Scientist: The target is a bacterial acyltransferase: MHRVYLDTEGADGFIEIGERVYIGTACLLHGHKGLVIGADSLLAQNITITPYSHIFEDPDKPIIAQGGHTRMVTIGRDCYLGMSVTVLYSADIGDGAVIGSGAVVVKPVPPYSVAVGVPAKVIRSRGRQVGGPASREG
The starting minibinder: MSRVEIKNLTPEEARRIKEDVKDLADRARVEGTTLVVELSDERYDEFINEALRAIQRHVHGGRPIIRNKGGPVVIRVARQ

Predicted starting complex, target first:
Amino acid sequence: MHRVYLDTEGADGFIEIGERVYIGTACLLHGHKGLVIGADSLLAQNITITPYSHIFEDPDKPIIAQGGHTRMVTIGRDCYLGMSVTVLYSADIGDGAVIGSGAVVVKPVPPYSVAVGVPAKVIRSRGRQVGGPASREG
Amino acid sequence: MSRVEIKNLTPEEARRIKEDVKDLADRARVEGTTLVVELSDERYDEFINEALRAIQRHVHGGRPIIRNKGGPVVIRVARQ
């Protein structure tokens, strides 16, 4: 059985969802140190927000015995995350950002940026009006 | 079997949300400022989405804060 998984294990865990947020089916949303999703954001289907990264730096111990890192993840307001996007605990999504389908976000994405790929890279601004004629980047 | 508690509602808000989600629930009842729902695990995902939409529909400025620690899923509606 596949659920929309809203997991908040840990003493400080929670998931806060702003007004008019849409969450598609089959999302796995973890908020072990908190997950905040700002108003008007659209999460498509199969979004994964990871809670945790295991520490694996000591090759003489099993990875499961080395603990891990977690932190609060923020998705800003008026964001669009395409289908099957993965957001690592190490990345926040700035207000108004657009994340292309299938992208893996490993670093923070600035506001009003369009980021795509694995790992996600910013490829342009979201069409926020900038001074002068539209930029022509190839 | 899953149990979800939606807290910090007015009684009217709880009643309206109950009406929106009752078809997904095995049991739903209003206890003061809390809507308590019991449902099959198979309906949980659909229920959560419909509950979030119902909160958005009926609670102006409401921000659901969800805690799921292995017991009942608690959705507390915060307001600005």
């Amino acid at each position: 059985m596949h659920r929309v998984y809203l997991d908040t294990e840990g003493a400080d865990g929670f998931i806060e969802i702003g007004e008019r947020v849409y969450i598609g089916t089959a999302c796995l949303l973890h908020g072990h140190k908190g997950l905040v999703i700002g108003a008007d954001s659209l999460l498509a289907q199969n979004i994964t927000i990871t809670p945790y990264s295991h520490i694996f730096e000591d090759p003489d111990k099993p990875i499961i015995a080395q603990g891990g890192h977690t932190r609060m993840v923020t998705i800003g307001r008026d964001c669009y995350l395409g289908m099957s996007v993965t957001v690592l605990y190490s990345a926040d999504i700035g207000d108004g950002a657009v994340i292309g389908s299938g992208a893996v976000v490993v670093k923070p994405v600035p506001p009003y940026s369009v980021a795509v790929g694995v790992p996600a890279k910013v490829i342009r601004s979201r069409g926020r009006q900038v001074g002068g004629p539209a930029s022509r980047e190839g | 079997m899953s149990r979800v508690e939606i807290k910090n509602l007015t009684p009217e808000e709880a009643r309206r949300i109950k009406e929106d989600v009752k078809d997904l629930a095995d049991r739903a009842r209003v206890e003061g400022t809390t809507l308590v729902v019991e449902l099959s695990d198979e309906r949980y995902d659909e229920f959560i989405n419909e509950a979030l939409r119902a909160i958005q529909r009926h609670v102006h400025g409401g921000r659901p804060i969800i805690r799921n620690k292995g017991g009942p899923v608690v959705i507390r509606v915060a307001r600005q």
All structures here, and all rises, falls and ties in score, are computed estimates, not measurements. The first round makes one change, N68I, in the loop after the binder's strand 4. What does N68 do there?

Colleague: Its backbone hydrogen-bonds to the target's T8, while its side chain has no listed contact. With isoleucine the score is level with the start, so the working design stays as it is. I68 keeps the backbone bond and adds contact with the target's L6. A greasy side chain plausibly suits a greasy neighbour, but here that earns nothing measurable in the predictions.

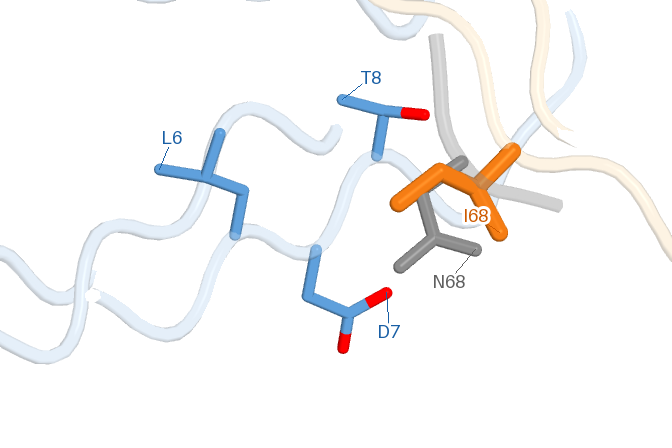
N68I in close-up, with the old side chain in gray, the new one in orange and the target's L6, D7 and T8 in blue. In every panel, a dashed line is a polar contact in that particular model; the text counts only contacts that most of the models share.

Scientist: Next round: P64I/N68I/K69R. So N68I returns with two companions.

Colleague: P64, in strand 4, pairs backbone to backbone with the target's I17 and also rests against it. K69's side chain hydrogen-bonds to the backbone of G10. The triple change scores far above the start and becomes the working design, so I64, I68 and R69 are all carried forward. I64 keeps the strand pairing, I68 again meets L6, and R69 reaches the backbone of A11 instead of G10. Elsewhere, N49 on helix 2 now touches R3 and hydrogen-bonds to the backbone of V4, and G62 gains a backbone bond to E19. N68I alone is level, so the gain probably needs I64, R69 or the combination; nothing here separates them.

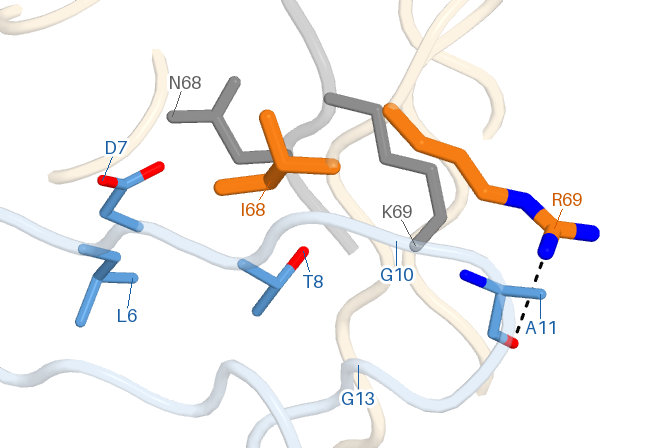
N68I and K69R in close-up, with the target's L6, D7, T8, G10, A11 and G13.

Scientist: G62N, then, in the loop just before strand 4. That is the glycine with the new backbone bond to E19.

Colleague: Yes, and it has no side chain to offer beyond that. Asparagine scores far below the working design, so G62 stays. N62 still bonds to E19 through its backbone, and Q56 picks up R20 and the backbone of G18. But N49 loses both R3 and V4, and I65 comes away from E16. Perhaps this spot has little room for a side chain, and adding one disturbs the neighbours.

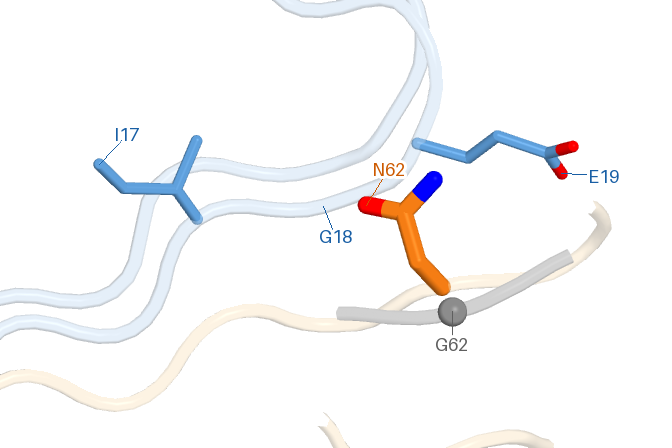
G62N in close-up, with the target's I17, G18 and E19.

Scientist: Now four changes at once: R29E/G61V/I64T/R67H.

Colleague: R29 sits in strand 2 with no steady target contact. G61 only grazes E19, I64 holds its backbone pairing with I17, and R67 rests against F14 while its side chain hydrogen-bonds to the backbone of G13. The set scores below the working design and is dropped. Yet each new residue shows the same contacts as the one it replaces, H67 included. The contacts don't explain the loss, and no single change can be blamed.

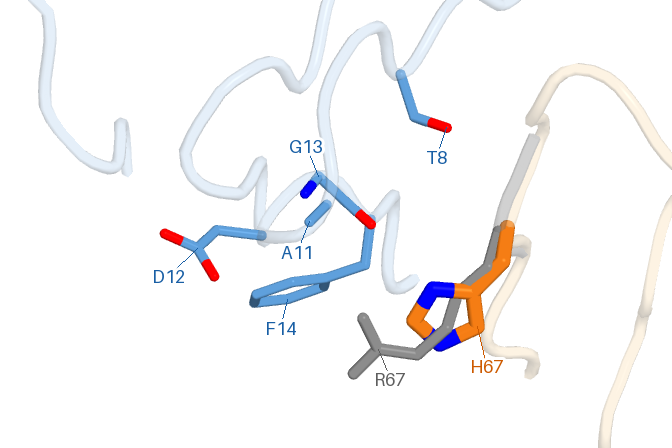
R67H in close-up, with the target's T8, A11, D12, G13 and F14.

Scientist: R29E comes back in the next round, with different company: R16K/K18L/R29E/Q80N.

Colleague: None of these positions has a steady target contact. R16 and K18 are on helix 1, R29 is in strand 2, and Q80 is the last residue. Together they score above the working design, so all four are carried forward. The new side chains don't touch the target either; the one listed gain is R53, on helix 2, settling against H2. That is thin evidence for a cause, and the four can't be told apart.

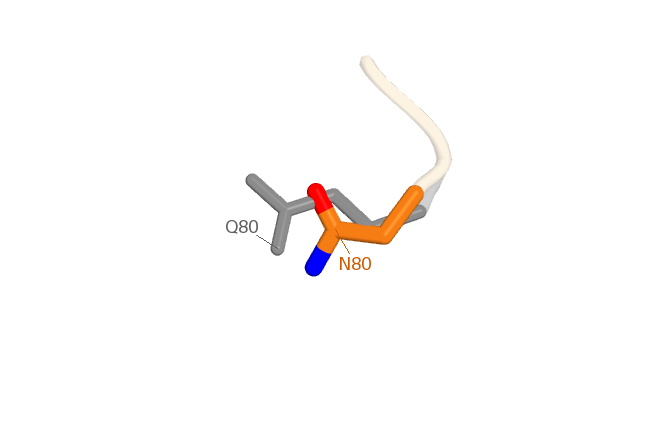
Q80N in close-up, with no target residue near enough to be drawn.

Scientist: L52A, on helix 2. What does the leucine hold at this point?

Colleague: Only a light touch on the target's L6. Even so, alanine scores far below the working design, and L52 stays. The prediction no longer places the binder reliably, so there are no new contacts to compare. Alanine is also nonpolar but much smaller, so the likely problem is lost greasy bulk.

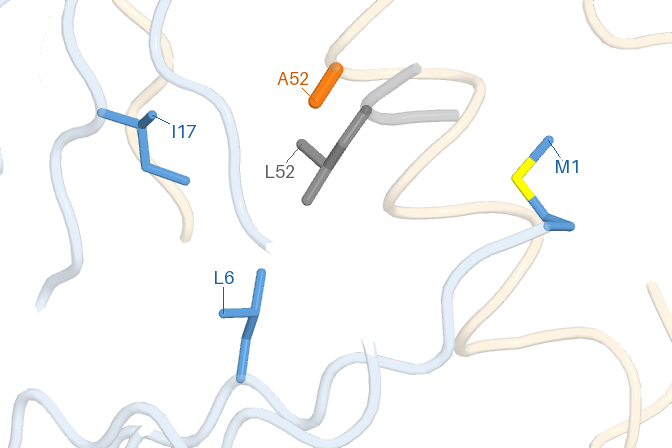
L52A in close-up, with the target's M1, L6 and I17.

Scientist: The following round is I64P/I68D/R69E/V77I. It puts the original proline back at 64.

Colleague: I64 pairs with I17, I68 touches L6 and bonds through its backbone to T8, R69 just grazes G10, and V77 in strand 5 touches nothing steadily. This set scores far below the working design, and none of it is kept. The binder shifts on the target. P64 regains its contact with I17, but D68 keeps only the backbone bond, E69 loses G10, and G62 loses its bond to E19. A charged aspartate is a poor partner for L6, which may contribute, though four changes arrive together.

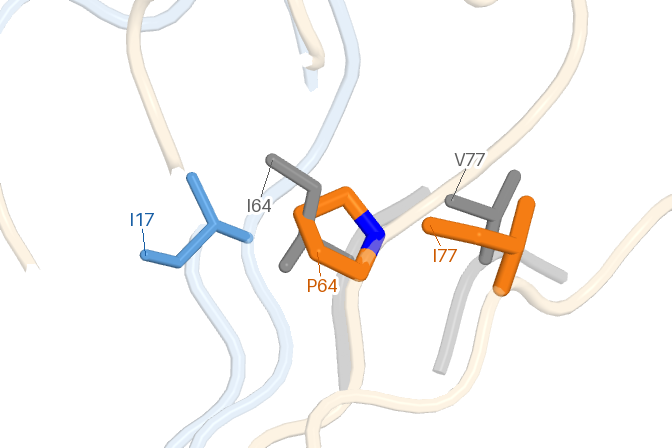
I64P and V77I in close-up, with the target's I17.

Scientist: What about aromatics along this edge? I64F/R67H/R69Y.

Colleague: The old contacts are the ones already described: I64 with I17, R67 with G13 and F14, R69 lightly with G10. The trio scores far below the working design, which is unchanged. On paper the contacts look richer, since F64 now rests against I17, Y69 against G10, and H67 keeps everything R67 had. So contact alone doesn't account for the drop, and the three changes can't be separated.

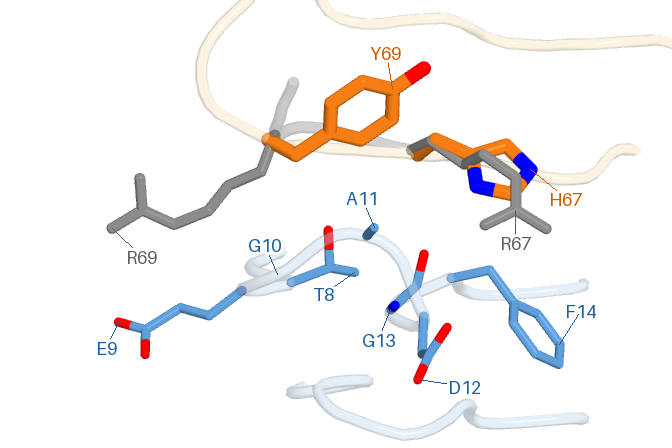
R67H and R69Y in close-up, with the target's T8, E9, G10, A11, D12, G13 and F14.

Scientist: A single change next, N49E on helix 2.

Colleague: N49 leans on V4, and its side chain hydrogen-bonds to V4's backbone. Glutamate scores below the working design, so N49 remains. E49 still touches V4 but has lost the hydrogen bond, and R53 lets go of H2. There are gains too: the binder's E46 forms a salt bridge with R3, and I48 reaches L6. The lost bond at 49 may simply matter more than those.

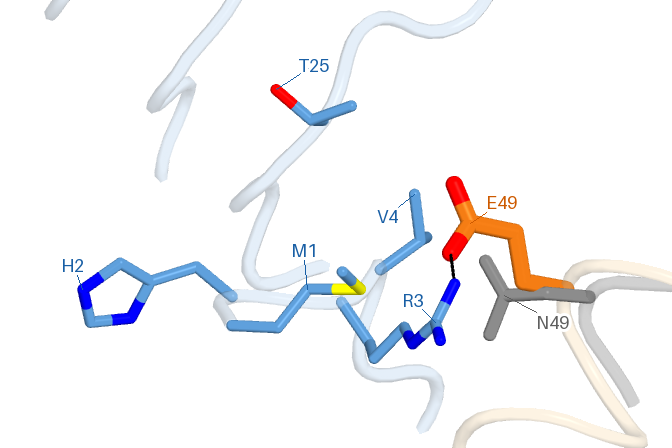
N49E in close-up, with the target's M1, H2, R3, V4 and T25.

Scientist: Position 49 again, in a triple: N49S/G62F/I68E.

Colleague: So the round alters N49's bond to V4, the glycine beside E19, and the isoleucine on L6. It scores far below the working design, and all three changes are dropped. S49 actually does well by contacts, with its side chain bonding to the backbones of H2 and V4. F62 keeps its backbone bonding to E19. E68, however, loses L6 and sits near D7, another negative charge. That repulsion is a reasonable suspect, but the round doesn't isolate it.

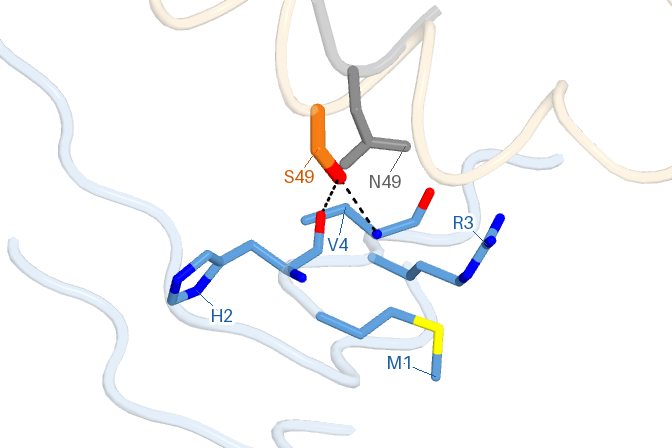
N49S in close-up, with the target's M1, H2, R3 and V4.

Scientist: I48P/R53Q/R63Y: two helix 2 positions and one in strand 4.

Colleague: I48 has a slight touch on L6 and R53 rests against H2. R63 does more, lying against E16 and forming a salt bridge with it. The set scores far below the working design and is not kept. No dependable placement comes out of the prediction, so the new residues have no contacts to report. Proline tends to break helices, and tyrosine can't replace R63's positive charge; either could hurt, and the round can't say which does.

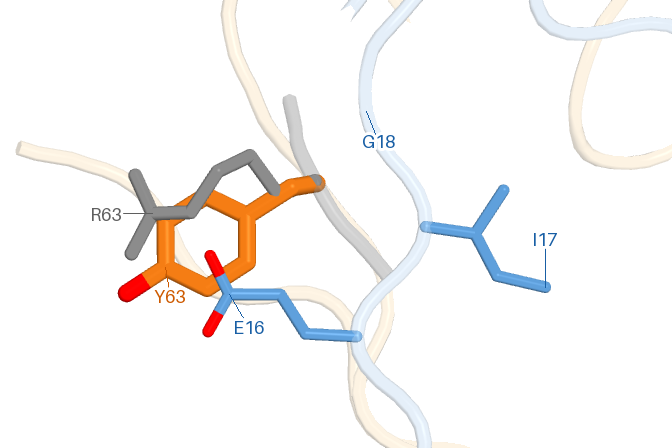
R63Y in close-up, with the target's E16, I17 and G18.

Scientist: L52E/Q56Y/G61H/I68L is next.

Colleague: L52 lightly touches L6, Q56 hydrogen-bonds through its side chain to the backbone of V21, G61 bonds through its own backbone to E19, and I68 covers L6. The four together score far below the working design, which stands. Again the binder has no trustworthy position, so there is nothing to compare. A charge at 52 is a plausible culprit, given that L52A alone also falls far, but the other three remain possible.

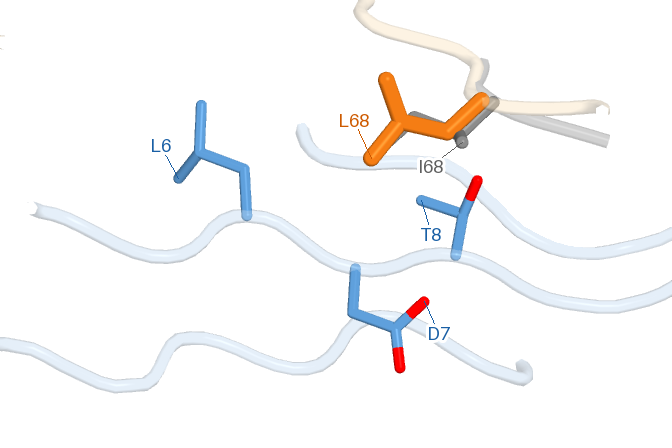
I68L in close-up, with the target's L6, D7 and T8.

Scientist: I64L, by itself. The two side chains are about equally greasy.

Colleague: And I64's only listed contact is the backbone pairing with I17. Leucine scores below the working design, so isoleucine stays. L64 keeps the pairing; the one visible loss is next door, where I65 no longer rests against E16. Greasiness can't be the difference, so side-chain shape may be, but the contacts say little more.

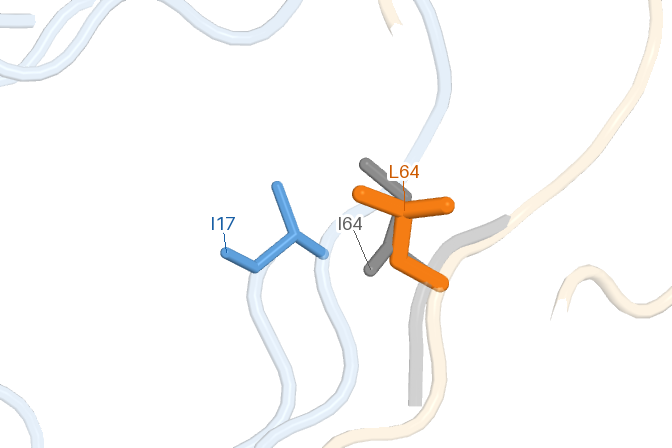
I64L in close-up, with the target's I17.

Scientist: R63K keeps the positive charge opposite E16. How does it fare?

Colleague: R63 both touches E16 and forms a salt bridge with it. Lysine scores far below the working design, and R63 is retained. K63 keeps both interactions, and L52 even gains I17, while R53 loses H2. So a positive charge alone doesn't seem to be enough here, and the contacts don't show what arginine adds.

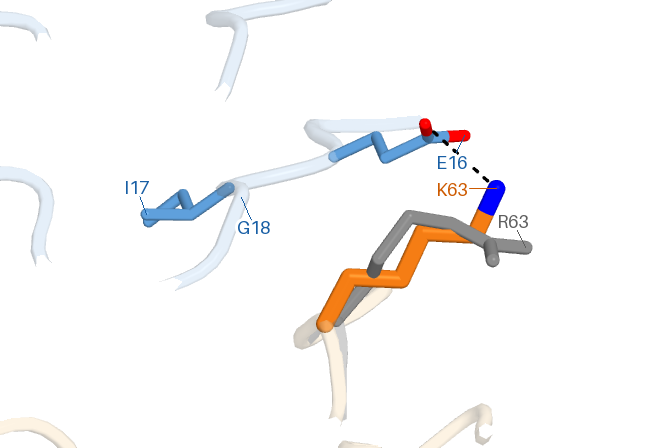
R63K in close-up, with the target's E16, I17 and G18.

Scientist: Then V37A/R53E/Q56N/R69E.

Colleague: V37, in strand 3, has no steady target contact. R53 rests on H2, Q56's side chain bonds to V21's backbone, and R69 only brushes G10. The set scores far below the working design, and nothing is carried forward. The predicted placement can't be relied on, so the new contacts are unknown. Two arginines turn into glutamates, a large swing in charge that may matter, but the cause stays open.

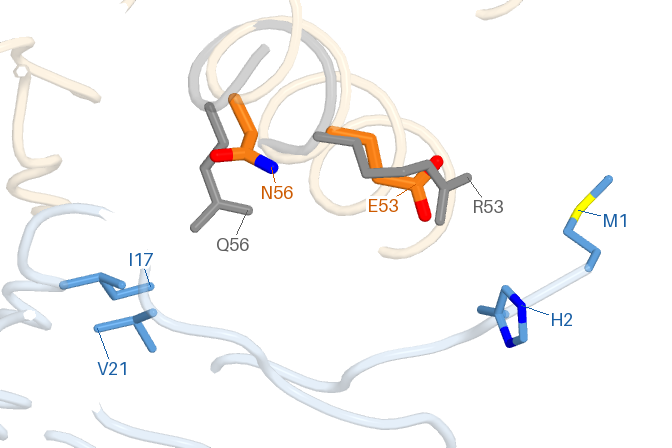
R53E and Q56N in close-up, with the target's M1, H2, I17 and V21.

Scientist: R53S, alone, trades that long charged side chain for a very small one.

Colleague: It gives up R53's contact with H2. Serine scores above the working design and joins it. S53's side chain hydrogen-bonds to the backbone of M1. Nearby, N49 adds a bond to H2's backbone, L52 sits more firmly on L6, and I66 gains I15. A small polar residue perhaps lets helix 2 settle closer to the start of the target chain.

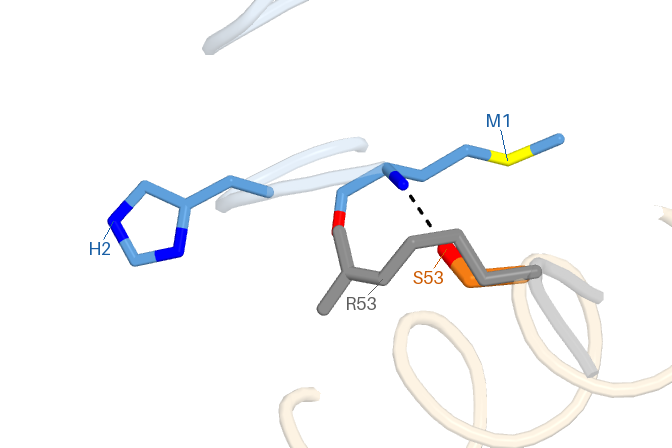
R53S in close-up, with the target's M1 and H2.

Scientist: And S53W, at the same position?

Colleague: That puts the largest side chain where S53 makes its bond to M1. Tryptophan scores far below the working design, so S53 stays. W53 lies against Y22, aromatic on aromatic, but the bond to M1 is gone. N49 loses M1 and its bond to R3's backbone, and L52 loses M1 as well. The bulk probably costs more than the new contact returns.

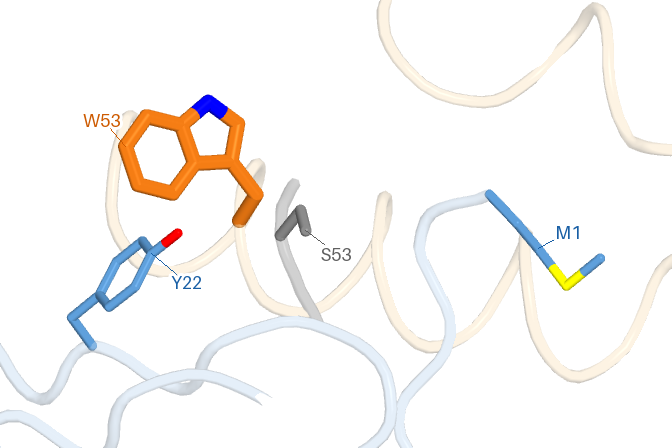
S53W in close-up, with the target's M1 and Y22.

Scientist: Which design finishes on top?

Colleague: The one holding R16K/K18L/R29E/R53S/P64I/N68I/K69R/Q80N, which scores far above the start: MSRVEIKNLTPEEARKILEDVKDLADRAEVEGTTLVVELSDERYDEFINEALSAIQRHVHGGRIIIRIRGGPVVIRVARN

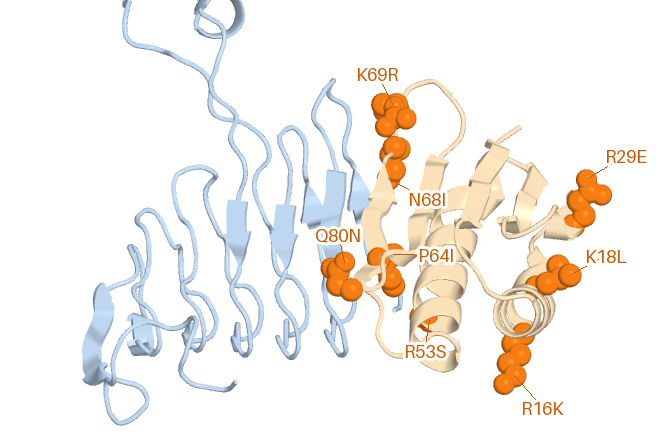
The whole final complex, target in pale blue and binder in pale orange, with the side chains that differ from the start as orange spheres.

Scientist: So what does this target want from a binder?

Colleague: The predictions favor two surfaces working together. On helix 2, position 52 wants a greasy side chain of leucine's size, since alanine alone falls far. Position 49 wants a neutral polar one that can bond to the backbone of H2, R3 and V4; glutamate is worse. Position 53 wants something small and polar: serine beats arginine, and tryptophan fails badly. Q56 bonds to V21's backbone and is best kept, though its replacements are tested only in mixed rounds.

In the strand 4 region, G62 should stay glycine, and R63 should stay arginine against E16, because even lysine falls far. Backbone pairing with I15 and I17 runs through I66 and I64. At 64, isoleucine beats leucine directly, while threonine, proline and phenylalanine lose only in company. R67, against F14, looks worth keeping, but histidine there is never tested alone.

At 68, a greasy residue fits L6, though isoleucine alone is only level with asparagine. Avoid acids there, near D7, with the caution that both come in mixed rounds. Avoid bulk at 53 and 62 too. And contacts aren't the whole story: several rounds keep or gain them and still score lower.